# Substitutions in an antibody Fv directed at a Sushi domain of mouse SVEP1

The target was a Sushi domain of mouse Sushi, von Willebrand factor type A, EGF and pentraxin domain-containing protein 1.

Target sequence: RHCATFQKPKGVIISPPSCGKQPARPGMTCQLSCRQGYILSGVREVRCATSGKWSAKVQTAVCKD

Starting heavy (HC) and light (LC) chains, each numbered sequentially: VH: QVQLKESGPDLVQPSQTLSLTCTVSGFSLTTSEMHWVRQPPGKGLEWVGTLYREGFTYYNSALKSRLSISRDTSKNQVFLKLSSLETEDTAMYYCTRTYFNPYRGTLDIYWGQGTSVTVSS VL: DIQMTQTTSSLSASLGDRVTFSCRASQDVDIYLNWYQQKPDGTVKLLIFYADDLHSGVPSRFSGSGSGTDYSLTIANLEQEDFATYFCQQTYDEPLTFGSGTKLEIK

The predicted pose of the binder on its target:
Amino acid sequence: RHCATFQKPKGVIISPPSCGKQPARPGMTCQLSCRQGYILSGVREVRCATSGKWSAKVQTAVCKD
Amino acid sequence: QVQLKESGPDLVQPSQTLSLTCTVSGFSLTTSEMHWVRQPPGKGLEWVGTLYREGFTYYNSALKSRLSISRDTSKNQVFLKLSSLETEDTAMYYCTRTYFNPYRGTLDIYWGQGTSVTVSS
Amino acid sequence: DIQMTQTTSSLSASLGDRVTFSCRASQDVDIYLNWYQQKPDGTVKLLIFYADDLHSGVPSRFSGSGSGTDYSLTIANLEQEDFATYFCQQTYDEPLTFGSGTKLEIK
Repeated sequence: RHCATFQKPKGVIISPPSCGKQPARPGMTCQLSCRQGYILSGVREVRCATSGKWSAKVQTAVCKD
Repeated sequence: QVQLKESGPDLVQPSQTLSLTCTVSGFSLTTSEMHWVRQPPGKGLEWVGTLYREGFTYYNSALKSRLSISRDTSKNQVFLKLSSLETEDTAMYYCTRTYFNPYRGTLDIYWGQGTSVTVSS
Repeated sequence: DIQMTQTTSSLSASLGDRVTFSCRASQDVDIYLNWYQQKPDGTVKLLIFYADDLHSGVPSRFSGSGSGTDYSLTIANLEQEDFATYFCQQTYDEPLTFGSGTKLEIK
């Protein structure tokens, strides 16, 4: 029922910052972005589904110059 | 314009339950993290707990057994209830709003003016 | 729990001075470090988020730096309104802990 922990991609901002550090309840949303001067490629948001799966893989997020 | 205003009793007795309200305007509670922070007289700031955008809560472990944070999104209100009050719970209580802009990668954090609570027998 | 240490409880400085506040975390907090100003009347404002990003409306004489466990806030060209107490806060992990604060006093 809970979604697994994950490791935040390097150089990506995640909100809330604790996202991925503990198993998440269904409905939890993690937002991804870059610091100013960088452009986010890949997923911008992941949500914990009732199945216990994240809606996408956060590891696809990359901040590019 | 973003506004936050804390309200509640200024004097309560030990063993009673503190009930505080944070009334907000200028933003939606479902897009922001809301926090309660307190500051005992002459001391530093202490995080009390967080209400996340989705409605989930996370509490300071030192207070967790006595603490409840909730909201009413239709009334633009966030609530703090702290039971079994002790004199050490005397503090200025603040509600705060954190908004994360995922497109800019920026934070906006706003504090209410605070409300003073004295726990005295 | 992550401890945030501001070893200096007060600093004295004159108008026009440059001052630096220090904040140390007991473990790596990445960049999730905020700086706040608290006026004597109790009002609190965000100055810096993500260690070195200036919050909207904050004068450019304020700046932040640091990473990992060591962070600094610098005020250049001190003005009368800058005499206040400055707190750091980590938001890396709950509990979202604050430093004890450094009071900036007029010399």

All structures and binding changes described here were computed, and none was measured.

## The HC loops and the target strands

The first candidate, HC E54S + HC F56Y, ranked far worse than the starting design. HC E54 had hydrogen-bonded to the side chain and backbone of target T29, while HC F56 lay against target R25, G27 and M28. Serine may have been too short to reach, but the new complex could not be modelled reliably.

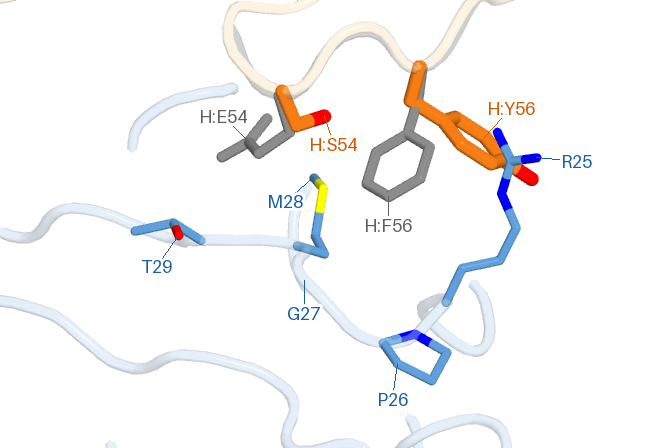
HC E54S + HC F56Y overlaid on the starting pose near target R25 to T29, with old side chains gray, new ones orange and target residues blue. Dashes in these pictures mark polar contacts in a single prediction; the text counts only contacts that most of the models share.

HC R53G + LC Y50E sharply reduced predicted binding and left the pose uncertain. The substitutions removed an arginine that hydrogen-bonded to target S15, T29 and Q31, and a ring that covered target I13. Either loss could have been responsible.

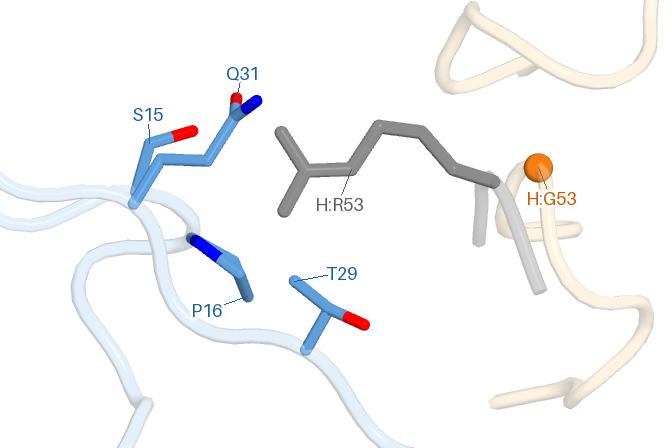
HC R53G overlaid on the starting pose, with target S15, P16, T29 and Q31.

HC R53M + HC N101H + LC Y50N also ranked far worse, with no dependable pose. Methionine offered length without arginine's hydrogen-bond donors, and the ring over target I13 was again missing. HC N101 had only grazed target S33.

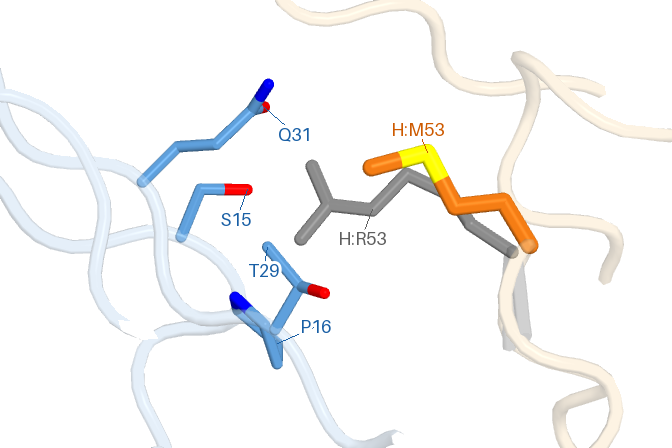
HC R53M superimposed on the starting pose, beside target S15, P16, T29 and Q31.

With HC F100L + LC D52W, predicted binding was greatly reduced and the placement unresolved. HC F100 had spanned target I13, S15, Q31 and S33, a strand surface that probably suited a flat ring. Tryptophan could not replace the salt bridge from LC D52 to target R35.

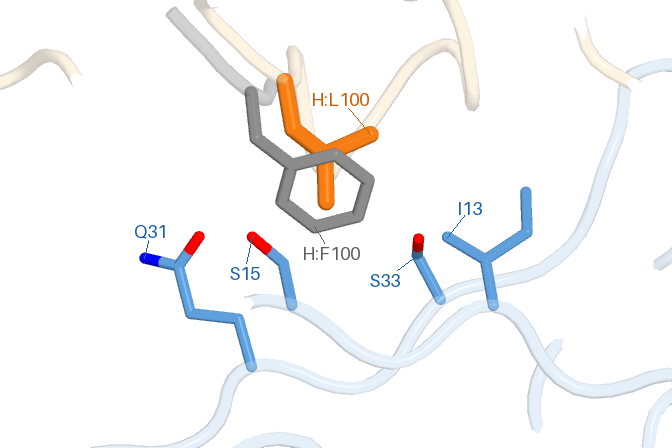
HC F100L with target I13, S15, Q31 and S33.

HC F56W + LC D53Y + LC D93S left predicted binding essentially unchanged, and the starting design remained the incumbent. The tryptophan still rested on target R25 and M28. LC Y53 traded a salt bridge with target R35 for a hydrogen bond to the target Q36 backbone, and LC D93 had made little contact to lose.

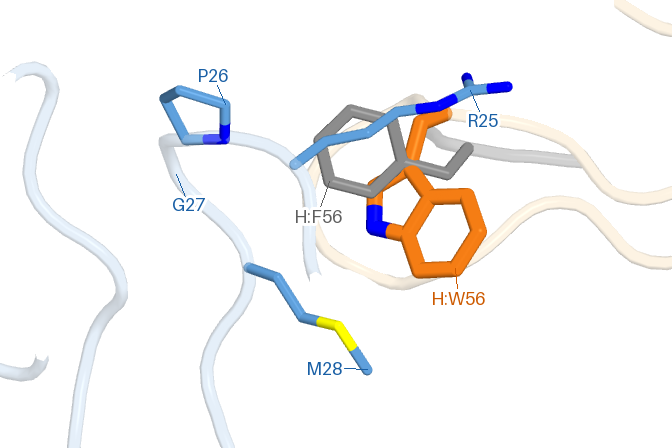
HC F56W beside target R25, P26, G27 and M28.

HC R53A + HC Y103P + LC D30H ranked far below the incumbent. The original side chains had supplied, respectively, hydrogen bonds to the target strands, packing on target R44 and a salt bridge to target K8. Without a credible pose, these losses could not be weighed separately.

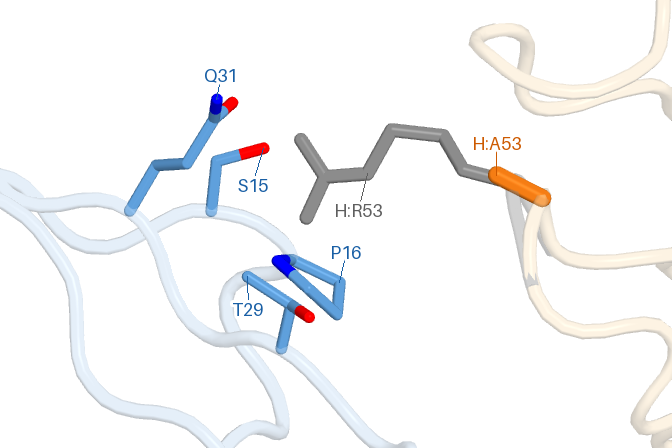
HC R53A overlaid on the starting pose near target S15, P16, T29 and Q31.

Predicted binding was reduced by HC E54G + HC F100M. Glycine gave up the contacts with target M28 and T29, while methionine kept target S15, Q31 and S33 but missed I13. HC R53 and HC P102 also lost hydrogen bonds, and new polar contacts elsewhere apparently did not compensate.

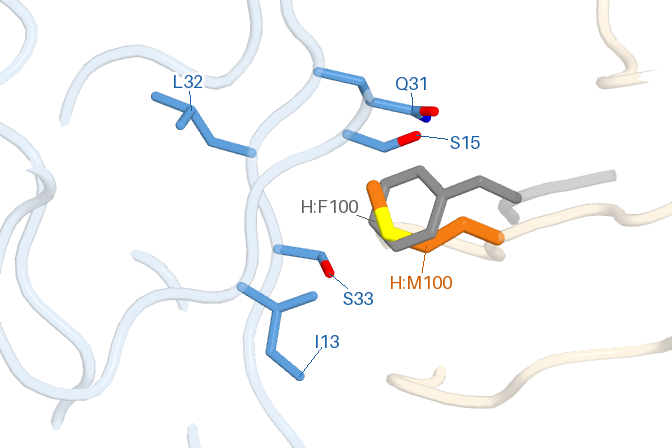
HC F100M against target I13, S15, Q31, L32 and S33.

## The LC loops and neighbouring HC contacts

HC R53K + LC D53I + LC Y92D improved predicted binding and became the incumbent. LC Y92 had contacted target K21, whereas the aspartate formed salt bridges with both K8 and K21, taking over K8 from LC D30. Nearby, LC D28 paired with target K10, and HC Y52 gained contacts with target S18 and M28. HC K53 retained only a hydrogen bond to target T29, and LC I53 made no lasting contact. Charge complementarity with the lysines was therefore a plausible source of the gain, although no substitution was isolated.

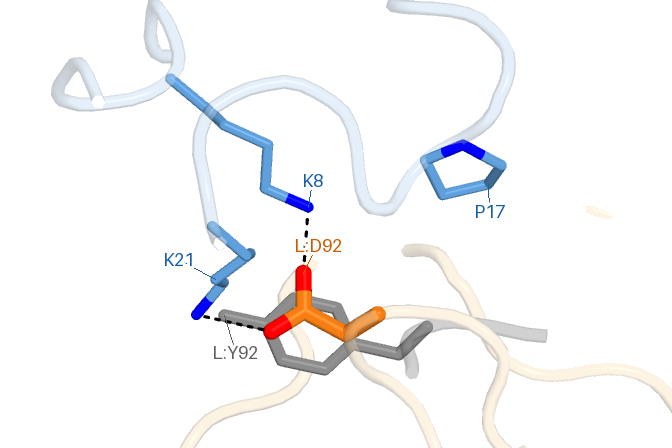
LC Y92D with target K8, P17 and K21.

LC I31W + LC D92H ranked far worse than the new incumbent. Histidine kept the backbone hydrogen bond to target K8 but lost both salt bridges, consistent with a preference for negative charge there. The tryptophan merely brushed target R35, and LC Y32 lost its packing on target P17.

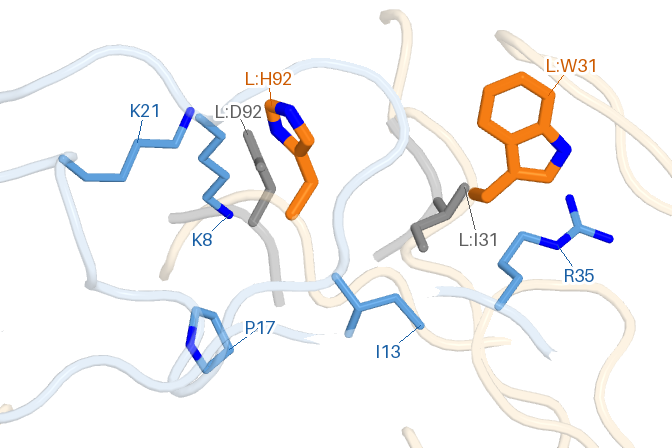
LC D92H + LC I31W among target K8, I13, P17, K21 and R35.

A large reduction in predicted binding followed HC E54T + LC I31Y + LC Y50W, for which no reliable pose emerged. Threonine may have fallen short of target T29, and the two enlarged LC side chains may have crowded the region around target I13 and R35.

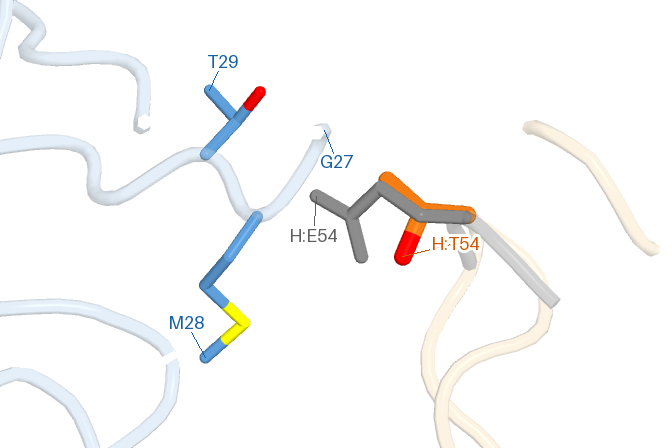
HC E54T near target G27, M28 and T29.

HC E33Q + HC F100Y + LC D92Q likewise ranked far worse, leaving the binding mode unclear. Glutamine removed the charge facing target K8 and K21, and tyrosine added a hydroxyl to the ring lying on the target strands. HC E33 had made only marginal contact with target S15 and P16.

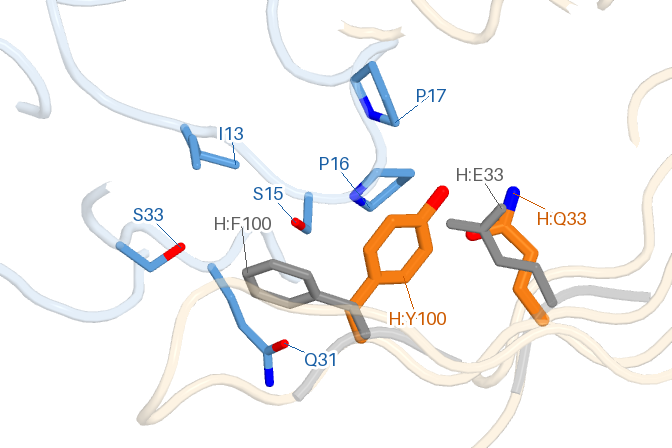
HC F100Y + HC E33Q with target I13, S15, P16, P17, Q31 and S33.

HC Y52H + HC Y58M + LC Y50D strongly reduced predicted binding. HC Y52 had packed on target P16 and M28 and hydrogen-bonded to S18, HC Y58 had leaned on target Q22, and LC Y50 on target I13. The replacements probably covered less surface, but the pose was too uncertain to confirm this.

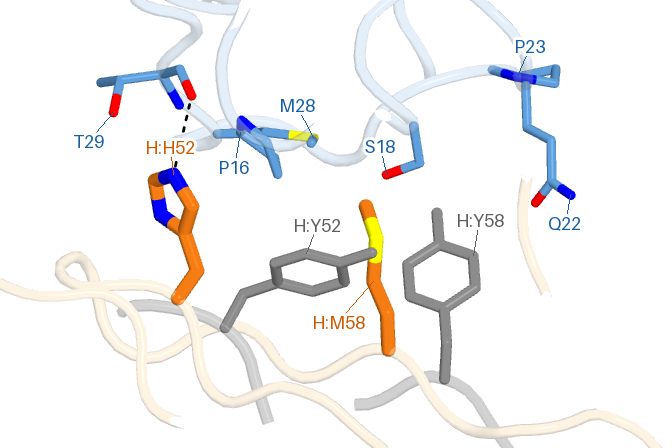
HC Y52H + HC Y58M beside target P16, S18, Q22, P23, M28 and T29.

## The CDR3 loops around target P17 and S18

HC T98E + LC E94L ranked better and was carried forward as the incumbent. HC T98 had made no consistent contact, but the longer glutamate reached target P17. Leucine replaced a hydrogen bond to target S18 with packing. HC E33, HC Y52 and LC L96 gained contacts with target P16 or P17, while LC Y32 left P17 and HC K53 released target T29. Closer enclosure of the two prolines may have explained the pair's advantage.

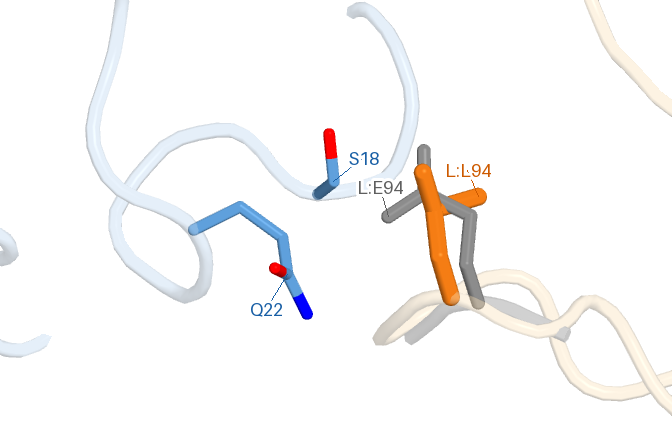
LC E94L with target S18 and Q22.

LC I31F + LC Y32H + LC L94R greatly reduced predicted binding. Histidine packed on target K8 and P17 but lost the tyrosine's hydrogen bonds to the target V12 and I14 backbone. Arginine left target S18 to hydrogen-bond with Q22, and phenylalanine found no steady partner. HC Y52 also lost its hydrogen bonds to target P17 and S18, suggesting a looser grip on this loop.

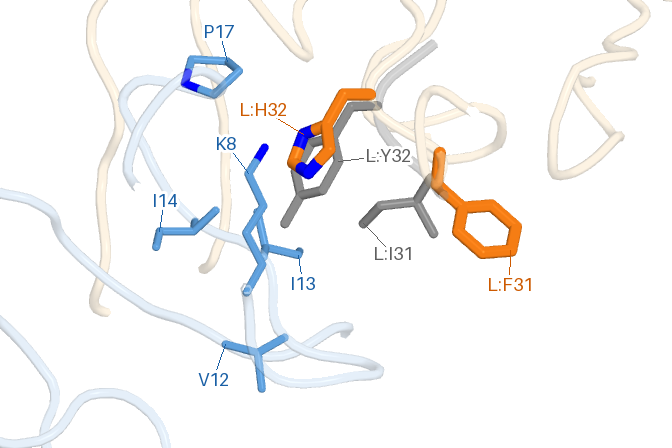
LC Y32H + LC I31F near target K8, V12, I13, I14 and P17.

The candidate HC R104S + HC I109V + LC L94G ranked far worse and could not be placed with confidence. Glycine removed the side chain resting on target S18. The two HC residues had made little or no contact, so any effect of theirs was not explained by the interface.

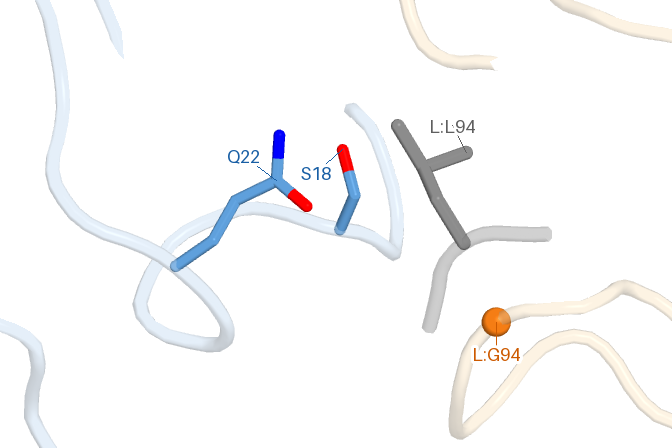
LC L94G beside target S18 and Q22.

HC E98L + HC F100E + LC T91A left predicted binding much reduced and the pose doubtful. HC E98 and LC T91 had both packed on target P17. Replacing HC F100 also put a charge where a ring had covered target I13, probably a poor match.

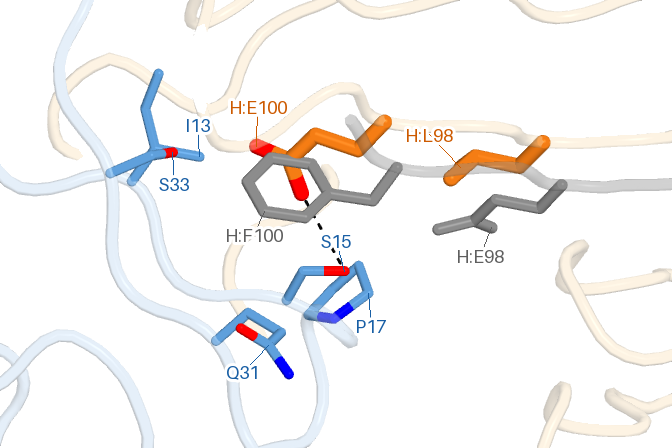
HC F100E + HC E98L with target I13, S15, P17, Q31 and S33.

HC G105K + LC L94V ranked far worse, again without a trustworthy pose. The HC G105 backbone had hydrogen-bonded to target S33, an approach that may have left no room for lysine. Valine, shorter than leucine, may have reached target S18 less well.

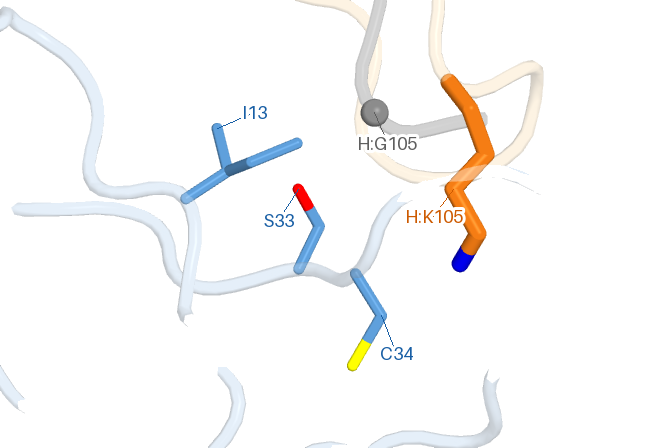
HC G105K near target I13, S33 and C34.

## What the target wants from a binder

The best design carried HC R53K + HC T98E + LC D53I + LC Y92D + LC E94L. It ranked far better than the start, with a confidently predicted interface.

Final sequences: VH: QVQLKESGPDLVQPSQTLSLTCTVSGFSLTTSEMHWVRQPPGKGLEWVGTLYKEGFTYYNSALKSRLSISRDTSKNQVFLKLSSLETEDTAMYYCTREYFNPYRGTLDIYWGQGTSVTVSS VL: DIQMTQTTSSLSASLGDRVTFSCRASQDVDIYLNWYQQKPDGTVKLLIFYADILHSGVPSRFSGSGSGTDYSLTIANLEQEDFATYFCQQTDDLPLTFGSGTKLEIK

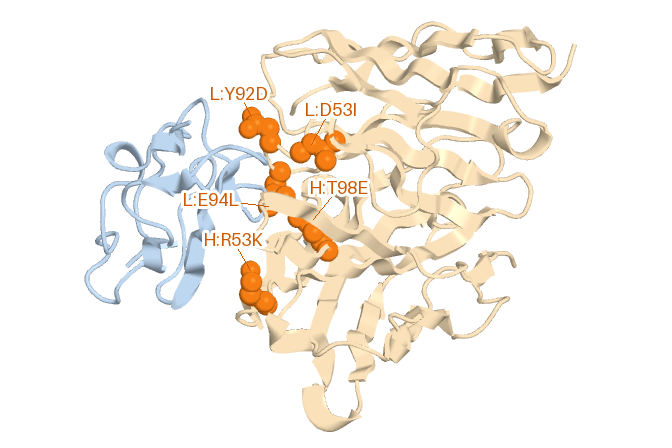
The final complex, with the target pale blue, the binder pale orange and substituted side chains as orange spheres.

Because substitutions were always combined, preferences at single positions remained inferences. The predictions favored an aromatic core: HC F100 across the target strands, HC Y52 on target P16 and M28, LC Y50 on target I13, and LC Y32 hydrogen-bonding to the target backbone. At HC 56, either phenylalanine or tryptophan appeared suitable.

They also favored acidic side chains facing the target's basic residues, with LC D92 at K8 and K21, LC D28 at K10 and LC D52 at R35. The second acid near R35, LC D53, appeared dispensable. HC E54 supplied hydrogen bonds to target T29, while HC E98, LC T91, LC L94 and LC L96 enclosed target P17 and S18.

The predictions disfavored candidates that replaced HC F100 or LC Y50, shortened HC E54, removed the charge at HC 53 or LC D92, enlarged LC I31 or HC G105, or exchanged LC L94 for a smaller or basic residue.